The target is a cupin domain-containing protein from Actinomycetota, or possibly one domain of it: MTNIEEPLFDEAREEPGFRARRARLGRQAGSERLGASLWELAPGEAAYPYHYHLAEEELLIVLEGEPSLRTPTGWRQLHHGEVVGFLRGEDGSHQILNRTEETVRFLAISTSGEPDLVMYPDSGKLGAFQRLPEGDGLRAMFRLADAVDYHDGEVPPANR

The starting design is an 81-residue minibinder: GFDGLSDEQLYEAVKSLRKRWYRIAREENETGEPPPDEEAEEFLSRLRDLGEALEGSSDSEAKARYRYLRARAFPFFGVDQ

Modelled complex:
Amino acid sequence: MTNIEEPLFDEAREEPGFRARRARLGRQAGSERLGASLWELAPGEAAYPYHYHLAEEELLIVLEGEPSLRTPTGWRQLHHGEVVGFLRGEDGSHQILNRTEETVRFLAISTSGEPDLVMYPDSGKLGAFQRLPEGDGLRAMFRLADAVDYHDGEVPPANR
Amino acid sequence: GFDGLSDEQLYEAVKSLRKRWYRIAREENETGEPPPDEEAEEFLSRLRDLGEALEGSSDSEAKARYRYLRARAFPFFGVDQ
Repeated sequence: MTNIEEPLFDEAREEPGFRARRARLGRQAGSERLGASLWELAPGEAAYPYHYHLAEEELLIVLEGEPSLRTPTGWRQLHHGEVVGFLRGEDGSHQILNRTEETVRFLAISTSGEPDLVMYPDSGKLGAFQRLPEGDGLRAMFRLADAVDYHDGEVPPANR
Repeated sequence: GFDGLSDEQLYEAVKSLRKRWYRIAREENETGEPPPDEEAEEFLSRLRDLGEALEGSSDSEAKARYRYLRARAFPFFGVDQ
């Protein structure tokens, strides 16, 4: 039985400064259109790069510890039980950092959109994520500076 | 005021007040110094006026963006919505 107090962590990130554990509670409970993830951060670690989703709206609920939240208004500390919303688009840009010496846990609830497009303002990237019923879909990162014109690389049929 | 503005102009006003909110909040969060009282009161007055103007708008996206902004700005200044 899926239980937020006895979570089954099913993802671990090991990049220094971004070490985190994640339990995809929504998937474990059979949710189709809602995402729910429990995140756990050791001291000094961030859950992810600063980002926003193009199609997903999120809620974040602080369960344990006092994480620092970054948004377009800058950094502020969150407290136990705080609920913060992140609209789709640039206004919902966020990042969570554990600046304390204690473990941080928070619940992230989202509208599960497919495909998911994620913008990373600090690094100028776009992430595109797609799951297909019968296999792997697109899962790639692109530098925005490398964007091409619609016809770049296309050959008119009359010239083949 | 925001009287007589089109839906497009109202949406641009929401974006303009959002940028101003981001600057005000970022400066206080980063420096520890609140904005001058007059600036805070003027900003909140304009935010209320925009809300009244949006009552007649059919642009649901502008209204959603306004509500998002309002939900953050009023508590930040410790005042009633």

The site is mostly loop. The binder's helix 1 meets the target loop carrying Pro72 and Thr73, while helix 3 lies against the target's strand residues Gly85 and Phe86 and the loop from Leu87 to Gly92. Both helices reach the target's Asp91.

Nothing here is measured: all structures and binding effects are computational predictions. Each mutant is made from, and compared with, the best design so far, called the parent.

Q: What does Tyr68→Phe do to the predicted strength of the complex?

A: It weakens the modelled complex, so the parent stays. On helix 3, Tyr68 rests against the target's Phe86, Leu87 and Asp91 and hydrogen-bonds to the backbone of Gly85 and Asp91. Phenylalanine keeps the ring but lacks the hydroxyl. Losing those bonds is the likely cost, though the mutant has no reliable pose to inspect.

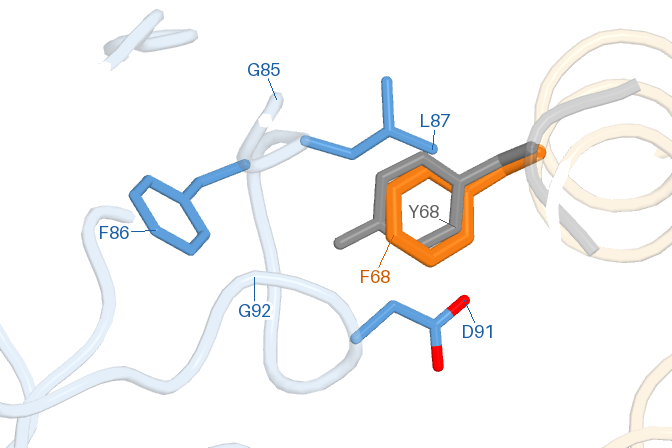
Tyr68→Phe, with the old side chain in gray, the new one in orange, and target residues including Gly85, Leu87 and Asp91 in blue. Each close-up shows one of several predicted models, with close polar atoms joined by dashes; the discussion ignores those that don't recur across predictions.

Q: What is the expected net effect on binding when the parent takes Glu61→Asp and Arg65→Pro?

A: A predicted net loss, and neither edit is kept. Glu61 forms a salt bridge with the target's Arg88. Arg65 forms one with the target's Asp91, lies against Leu87 and hydrogen-bonds to the backbone of Arg88, despite their like charges. The mutant cannot be placed with confidence. Aspartate has less reach, and proline removes the charge and may distort helix 3, so either could be responsible.

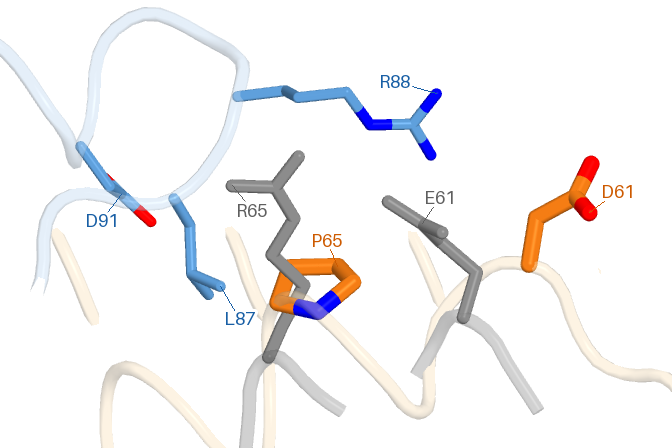
Glu61→Asp and Arg65→Pro beside the target's Leu87, Arg88 and Asp91.

Q: Do Asn29→Arg and Arg65→Ile weaken or strengthen predicted binding?

A: They are predicted to weaken it, and the parent stands. Asn29, on helix 1, hydrogen-bonds to the backbone of the target's Thr73, a spacing that may not suit a long arginine. Isoleucine at 65 could still touch the target's Leu87 but cannot supply arginine's polar bonds. With no dependable pose, both explanations remain inferences.

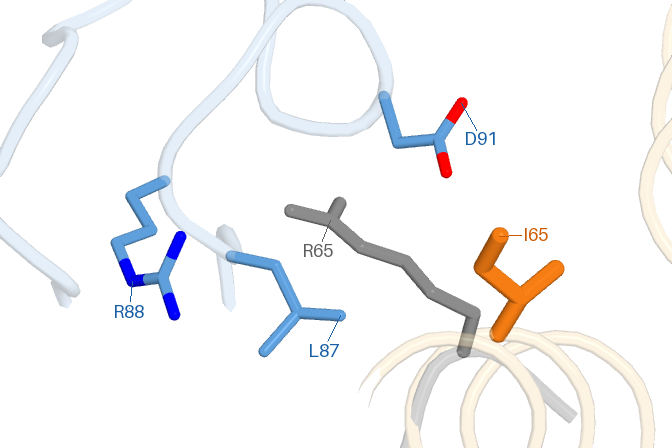
Arg65→Ile overlaid on the parent's pose, near the target's Leu87, Arg88 and Asp91.

Q: Would a mutant with Arg18→Lys, Tyr22→Asn and Arg65→Gln be expected to outcompete the parent for the target?

A: No, it is predicted to lose and is set aside. All three original residues engage the target's Asp91, the arginines through salt bridges and Tyr22 through a hydrogen bond. Tyr22, on helix 1, also covers the target's Pro72 and Thr73. The new pose is uncertain, but three shorter side chains and one less positive charge plausibly serve that carboxylate poorly.

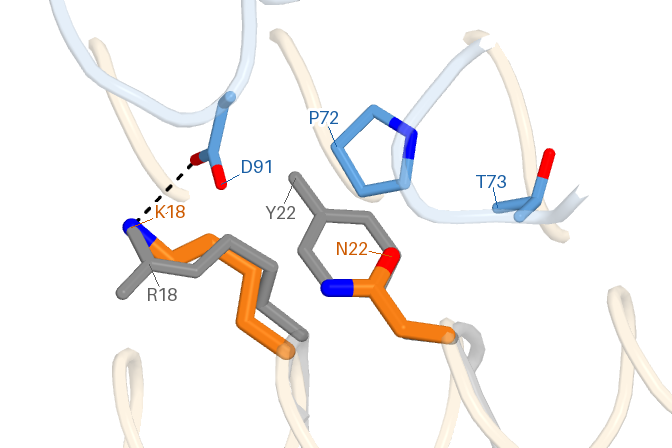
Arg18→Lys and Tyr22→Asn with the target's Pro72, Thr73 and Asp91.

Q: What does Ala64→Ile do to the computed strength of the complex?

A: It strengthens the predicted complex, and this mutant becomes the parent. Ala64, on helix 3, only grazes the target's Leu87, whereas isoleucine packs against it. The larger branched side chain probably buries more of the leucine's nonpolar surface while leaving the neighbouring polar contacts in place.

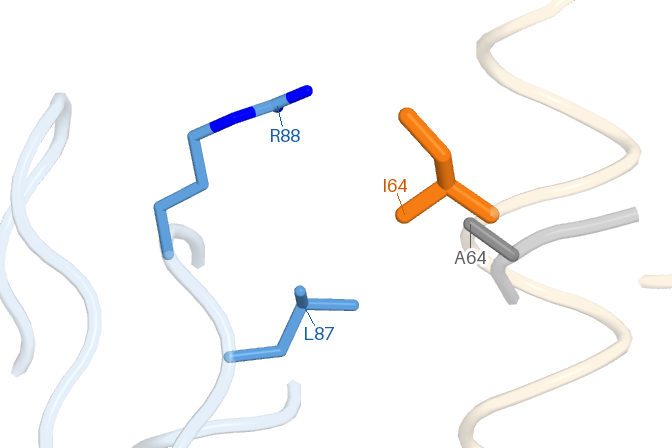
Ala64→Ile next to the target's Leu87 and Arg88.

Q: What is the net effect on modelled binding when the parent takes Arg65→Lys?

A: A large predicted loss, so Arg65 stays. Lysine preserves the charge, yet no convincing pose emerges. Arginine's broad guanidinium group can donate hydrogen bonds in several directions, which may let it hold the target's Asp91 and the Arg88 backbone together. This lone edit suggests that positive charge is not enough here.

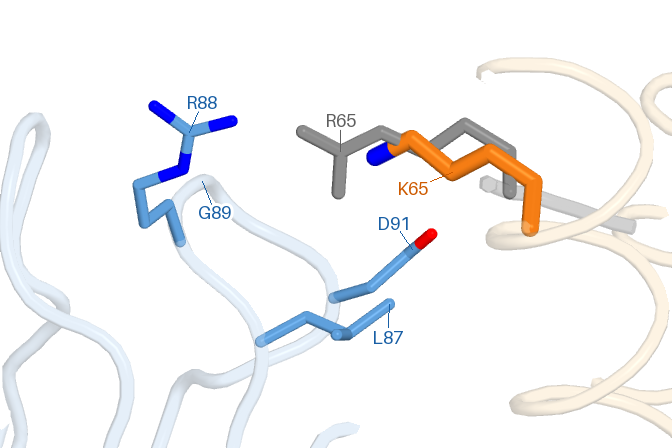
Arg65→Lys among the target's Leu87, Arg88, Gly89 and Asp91.

Q: Does Asn29→Ser weaken or strengthen computed binding?

A: It weakens predicted binding and is dropped. Asparagine's hydrogen bond to the backbone of the target's Thr73 disappears, and serine merely brushes Thr73 and Trp75. Serine is polar too, but it seems too short to bond across this gap.

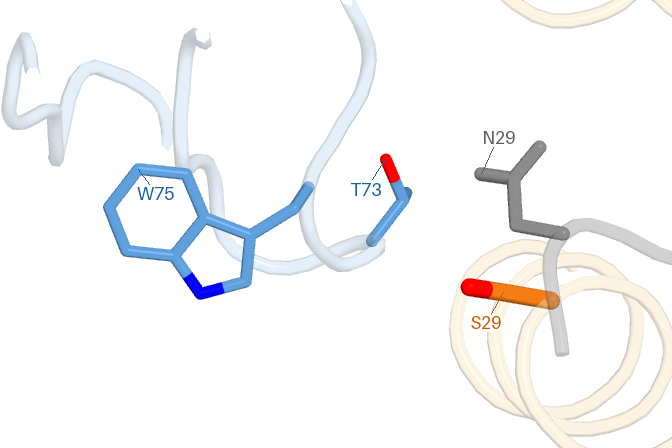
Asn29→Ser near the target's Thr73 and Trp75.

Q: Would a mutant with Glu61→Arg, Arg65→Asp and Tyr68→Met be expected to outcompete the parent?

A: No, it is predicted to lose by a wide margin, and the parent remains. The charge reversals would replace salt bridges with repulsion, setting arginine by the target's Arg88 and aspartate by its Asp91. Methionine also lacks Tyr68's ring and hydroxyl. No trustworthy pose results, and the edits' separate contributions are unknown.

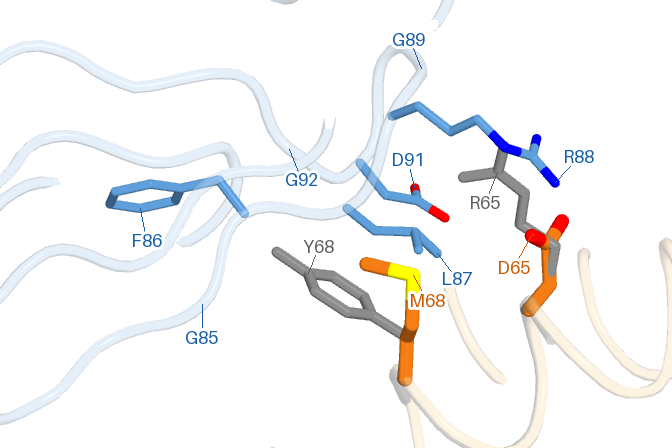
Arg65→Asp and Tyr68→Met overlaid on the parent's pose, with target residues including Phe86, Leu87, Arg88 and Asp91.

Q: What do Glu61→Asp and Tyr68→His do to the predicted strength of the complex?

A: They weaken the modelled complex greatly, and neither is kept. Aspartate may fall short of the target's Arg88, while the smaller histidine ring probably cannot reach the backbone groups that tyrosine bonds to. The mutant's placement is too uncertain to confirm either idea.

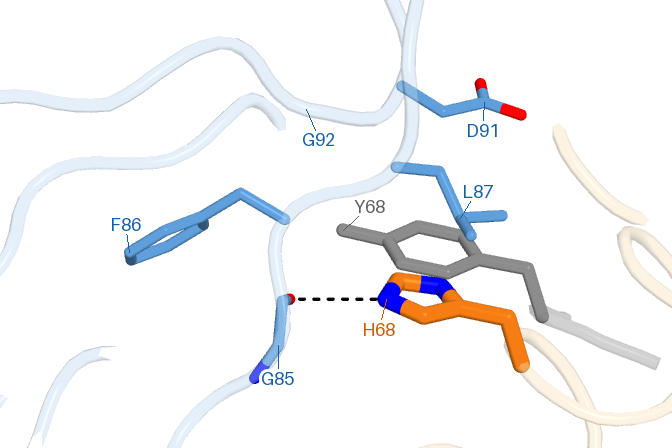
Tyr68→His beside the target's Gly85, Phe86, Leu87, Asp91 and Gly92.

Q: What is the expected net effect on binding of Tyr68→Phe, now that the parent carries Ile64?

A: Again a predicted net loss, so Tyr68 stays. This time the contacts can be read. Phenylalanine still lies against the target's Phe86, Leu87 and Asp91, but the backbone hydrogen bonds are gone, and the binder's Arg18 also loses its packing against Asp91. Since the ring contacts survive, the hydroxyl appears to be what sets tyrosine apart.

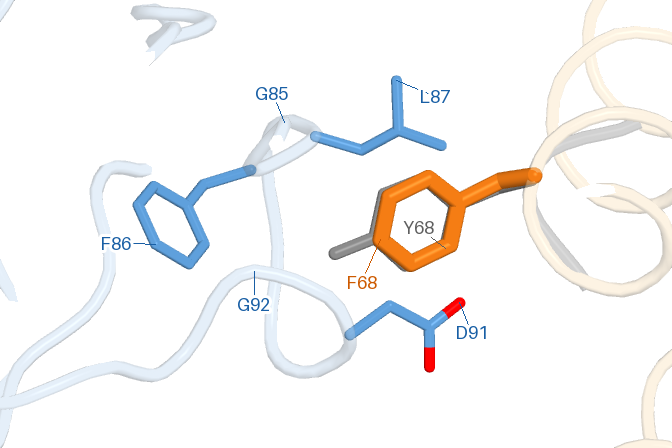
Tyr68→Phe with the target's Gly85, Phe86, Leu87, Asp91 and Gly92.

Q: Do Arg18→His, Trp21→Asn and Asn29→Gly weaken or strengthen modelled binding?

A: They are predicted to weaken it sharply and are discarded. Each threatens a helix 1 contact. Histidine, usually neutral, is a poor salt-bridge partner for the target's Asp91, asparagine offers Thr73 far less surface than tryptophan, and glycine has no side chain to bond with the Thr73 backbone. The pose is unresolved, and no single edit can be blamed.

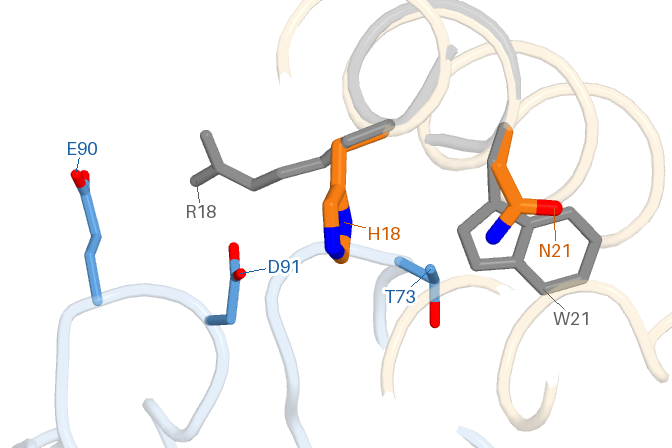
Arg18→His and Trp21→Asn overlaid on the parent's pose, near the target's Thr73, Glu90 and Asp91.

Q: Would a mutant with Asp3→Glu, Pro36→Asp and Arg46→Lys be expected to outcompete the parent?

A: Plausibly not; they look evenly matched in the prediction, and the parent is retained. Positions 3 and 36 lie in binder loops and 46 lies in helix 2. None makes steady contact with the target before or after, which fits the lack of effect.

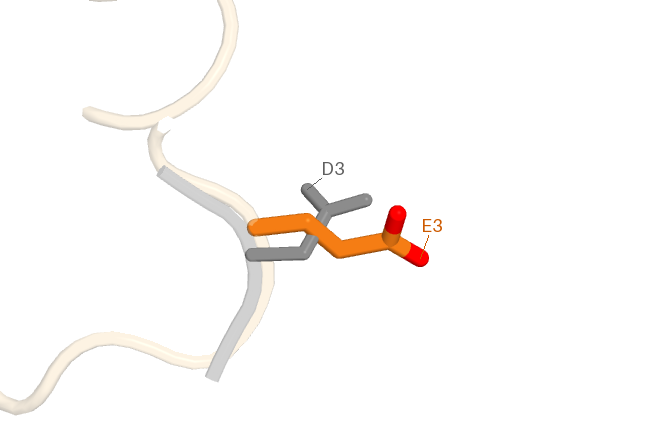
Asp3→Glu, with no target residue close enough to be drawn.

Q: What do Tyr22→Arg, Glu61→Arg and Arg72→Gln do to the computed strength of the complex?

A: They weaken the predicted complex severely, so the parent holds. The edits remove the ring lying on the target's Pro72 and Thr73, put a like charge opposite its Arg88, and shorten the helix 3 side chain that hydrogen-bonds to its Gly85 backbone. Any of these could matter, and there is no reliable pose to help distinguish them.

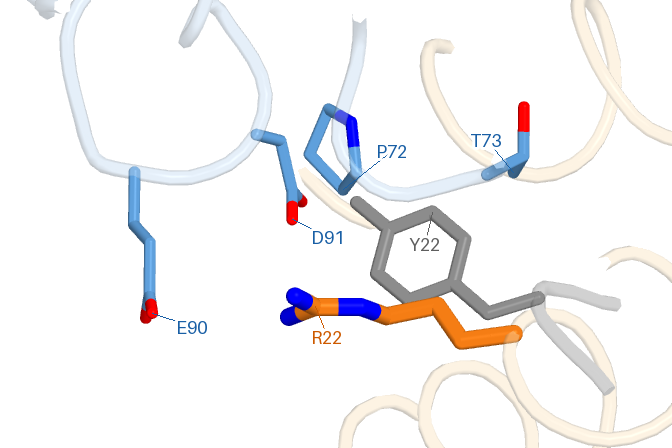
Tyr22→Arg among the target's Pro72, Thr73, Glu90 and Asp91.

Q: What is the net effect on predicted binding when the parent takes Tyr22→Trp and Ala25→Gly?

A: A large computed gain, and this mutant becomes the parent. Trp22 keeps contact with the target's Pro72 and adds Glu90, giving up Thr73 and the hydrogen bond to Asp91. Gly25 hardly reaches the target's Thr73, where alanine sat closely.

Other contacts shift too. The binder's Asn29 now touches the target's Gly74 and hydrogen-bonds to the backbone of Trp75 instead of Thr73. The binder's Tyr68 gains packing against the target's Gly85, while the binder's Arg26 loses its bond to the Pro72 backbone. A larger ring with a smaller neighbour one turn away may let helix 1 settle differently, but neither edit is tested alone.

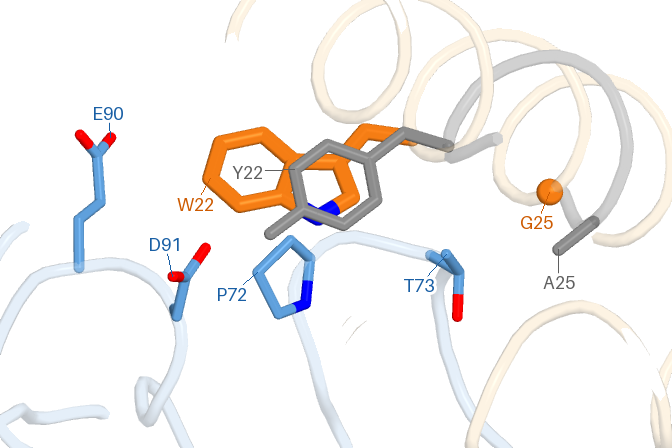
Tyr22→Trp and Ala25→Gly beside the target's Pro72, Thr73, Glu90 and Asp91.

Q: Do Lys19→Asp, Trp21→Phe and Glu30→Asp weaken or strengthen computed binding?

A: They strengthen predicted binding, and all three pass into the new parent. Phe21 rests on the target's Thr73 as tryptophan did, and the binder's Trp22 gains contact with the target's Asp91. Positions 19 and 30, also on helix 1, have no steady target contact in either form. The smaller ring may give Trp22 room to adjust, but the contacts do not reveal which edit helps.

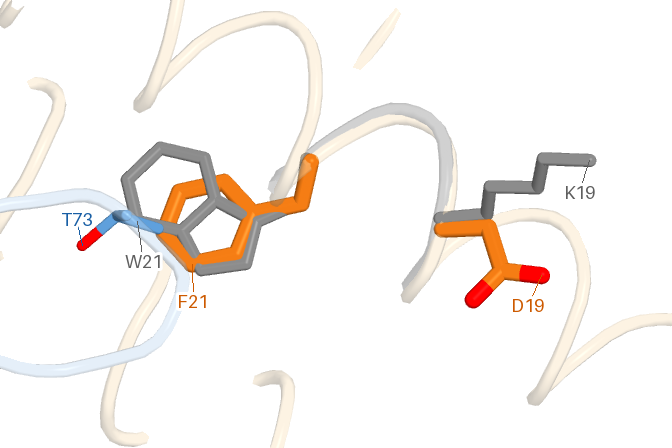
Trp21→Phe and Lys19→Asp with the target's Thr73.

Q: Would a mutant with Asp19→Lys and Trp22→Tyr be expected to outcompete the parent?

A: No, it is predicted to lose heavily, and the parent stays. Tyrosine regains contact with the target's Thr73 and the hydrogen bond to Asp91, but lacks tryptophan's packing against Glu90 and Asp91. Position 19 still makes no steady contact, so the broad indole ring probably matters more than the restored bond, although the charge reversal could contribute.

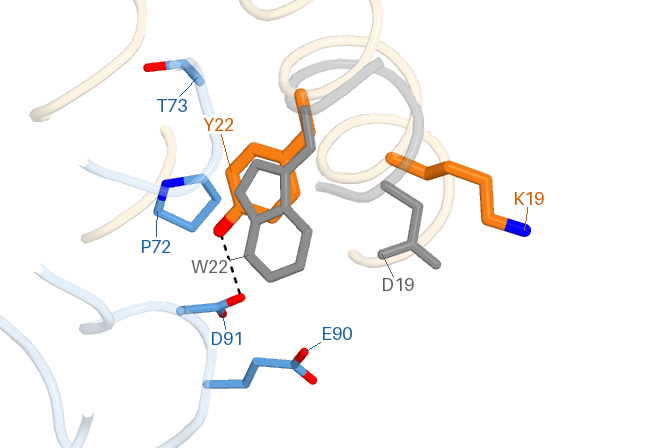
Trp22→Tyr and Asp19→Lys with the target's Pro72, Thr73, Glu90 and Asp91.

The best design carries Lys19→Asp, Trp21→Phe, Tyr22→Trp, Ala25→Gly, Glu30→Asp and Ala64→Ile, and is predicted to bind far better than the start. Its sequence is: GFDGLSDEQLYEAVKSLRDRFWRIGREENDTGEPPPDEEAEEFLSRLRDLGEALEGSSDSEAKIRYRYLRARAFPFFGVDQ

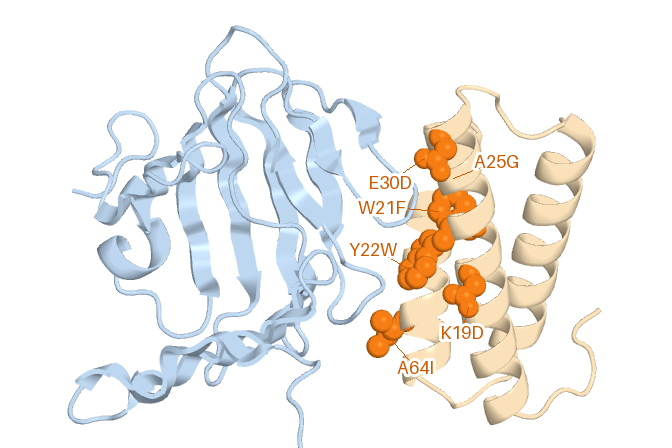
The final complex, with the target in pale blue, the binder in pale orange and the side chains that differ from the start as orange spheres.

On helix 3, the predictions favor nonpolar packing around the target's Leu87, framed by polar bonds. That means isoleucine at 64, arginine at 65 to link the target's Asp91 and Arg88 backbone, and tyrosine at 68, whose hydroxyl can reach the Gly85 backbone. The binder's Glu61 pairs with the target's Arg88, and the binder's Arg72 meets Gly85 and Phe86, though both are edited only alongside other positions.

On helix 1, the predictions favor an asparagine at 29 that reaches the target's backbone. Combined edits also point to arginine at 18 for the target's Asp91, an aromatic ring at 21 over Thr73, and tryptophan at 22 across Pro72, Glu90 and Asp91, accompanied by glycine at 25. The predictions argue against reversing the charges at 61 and 65, and against three seemingly mild swaps: lysine at 65, phenylalanine at 68 and serine at 29.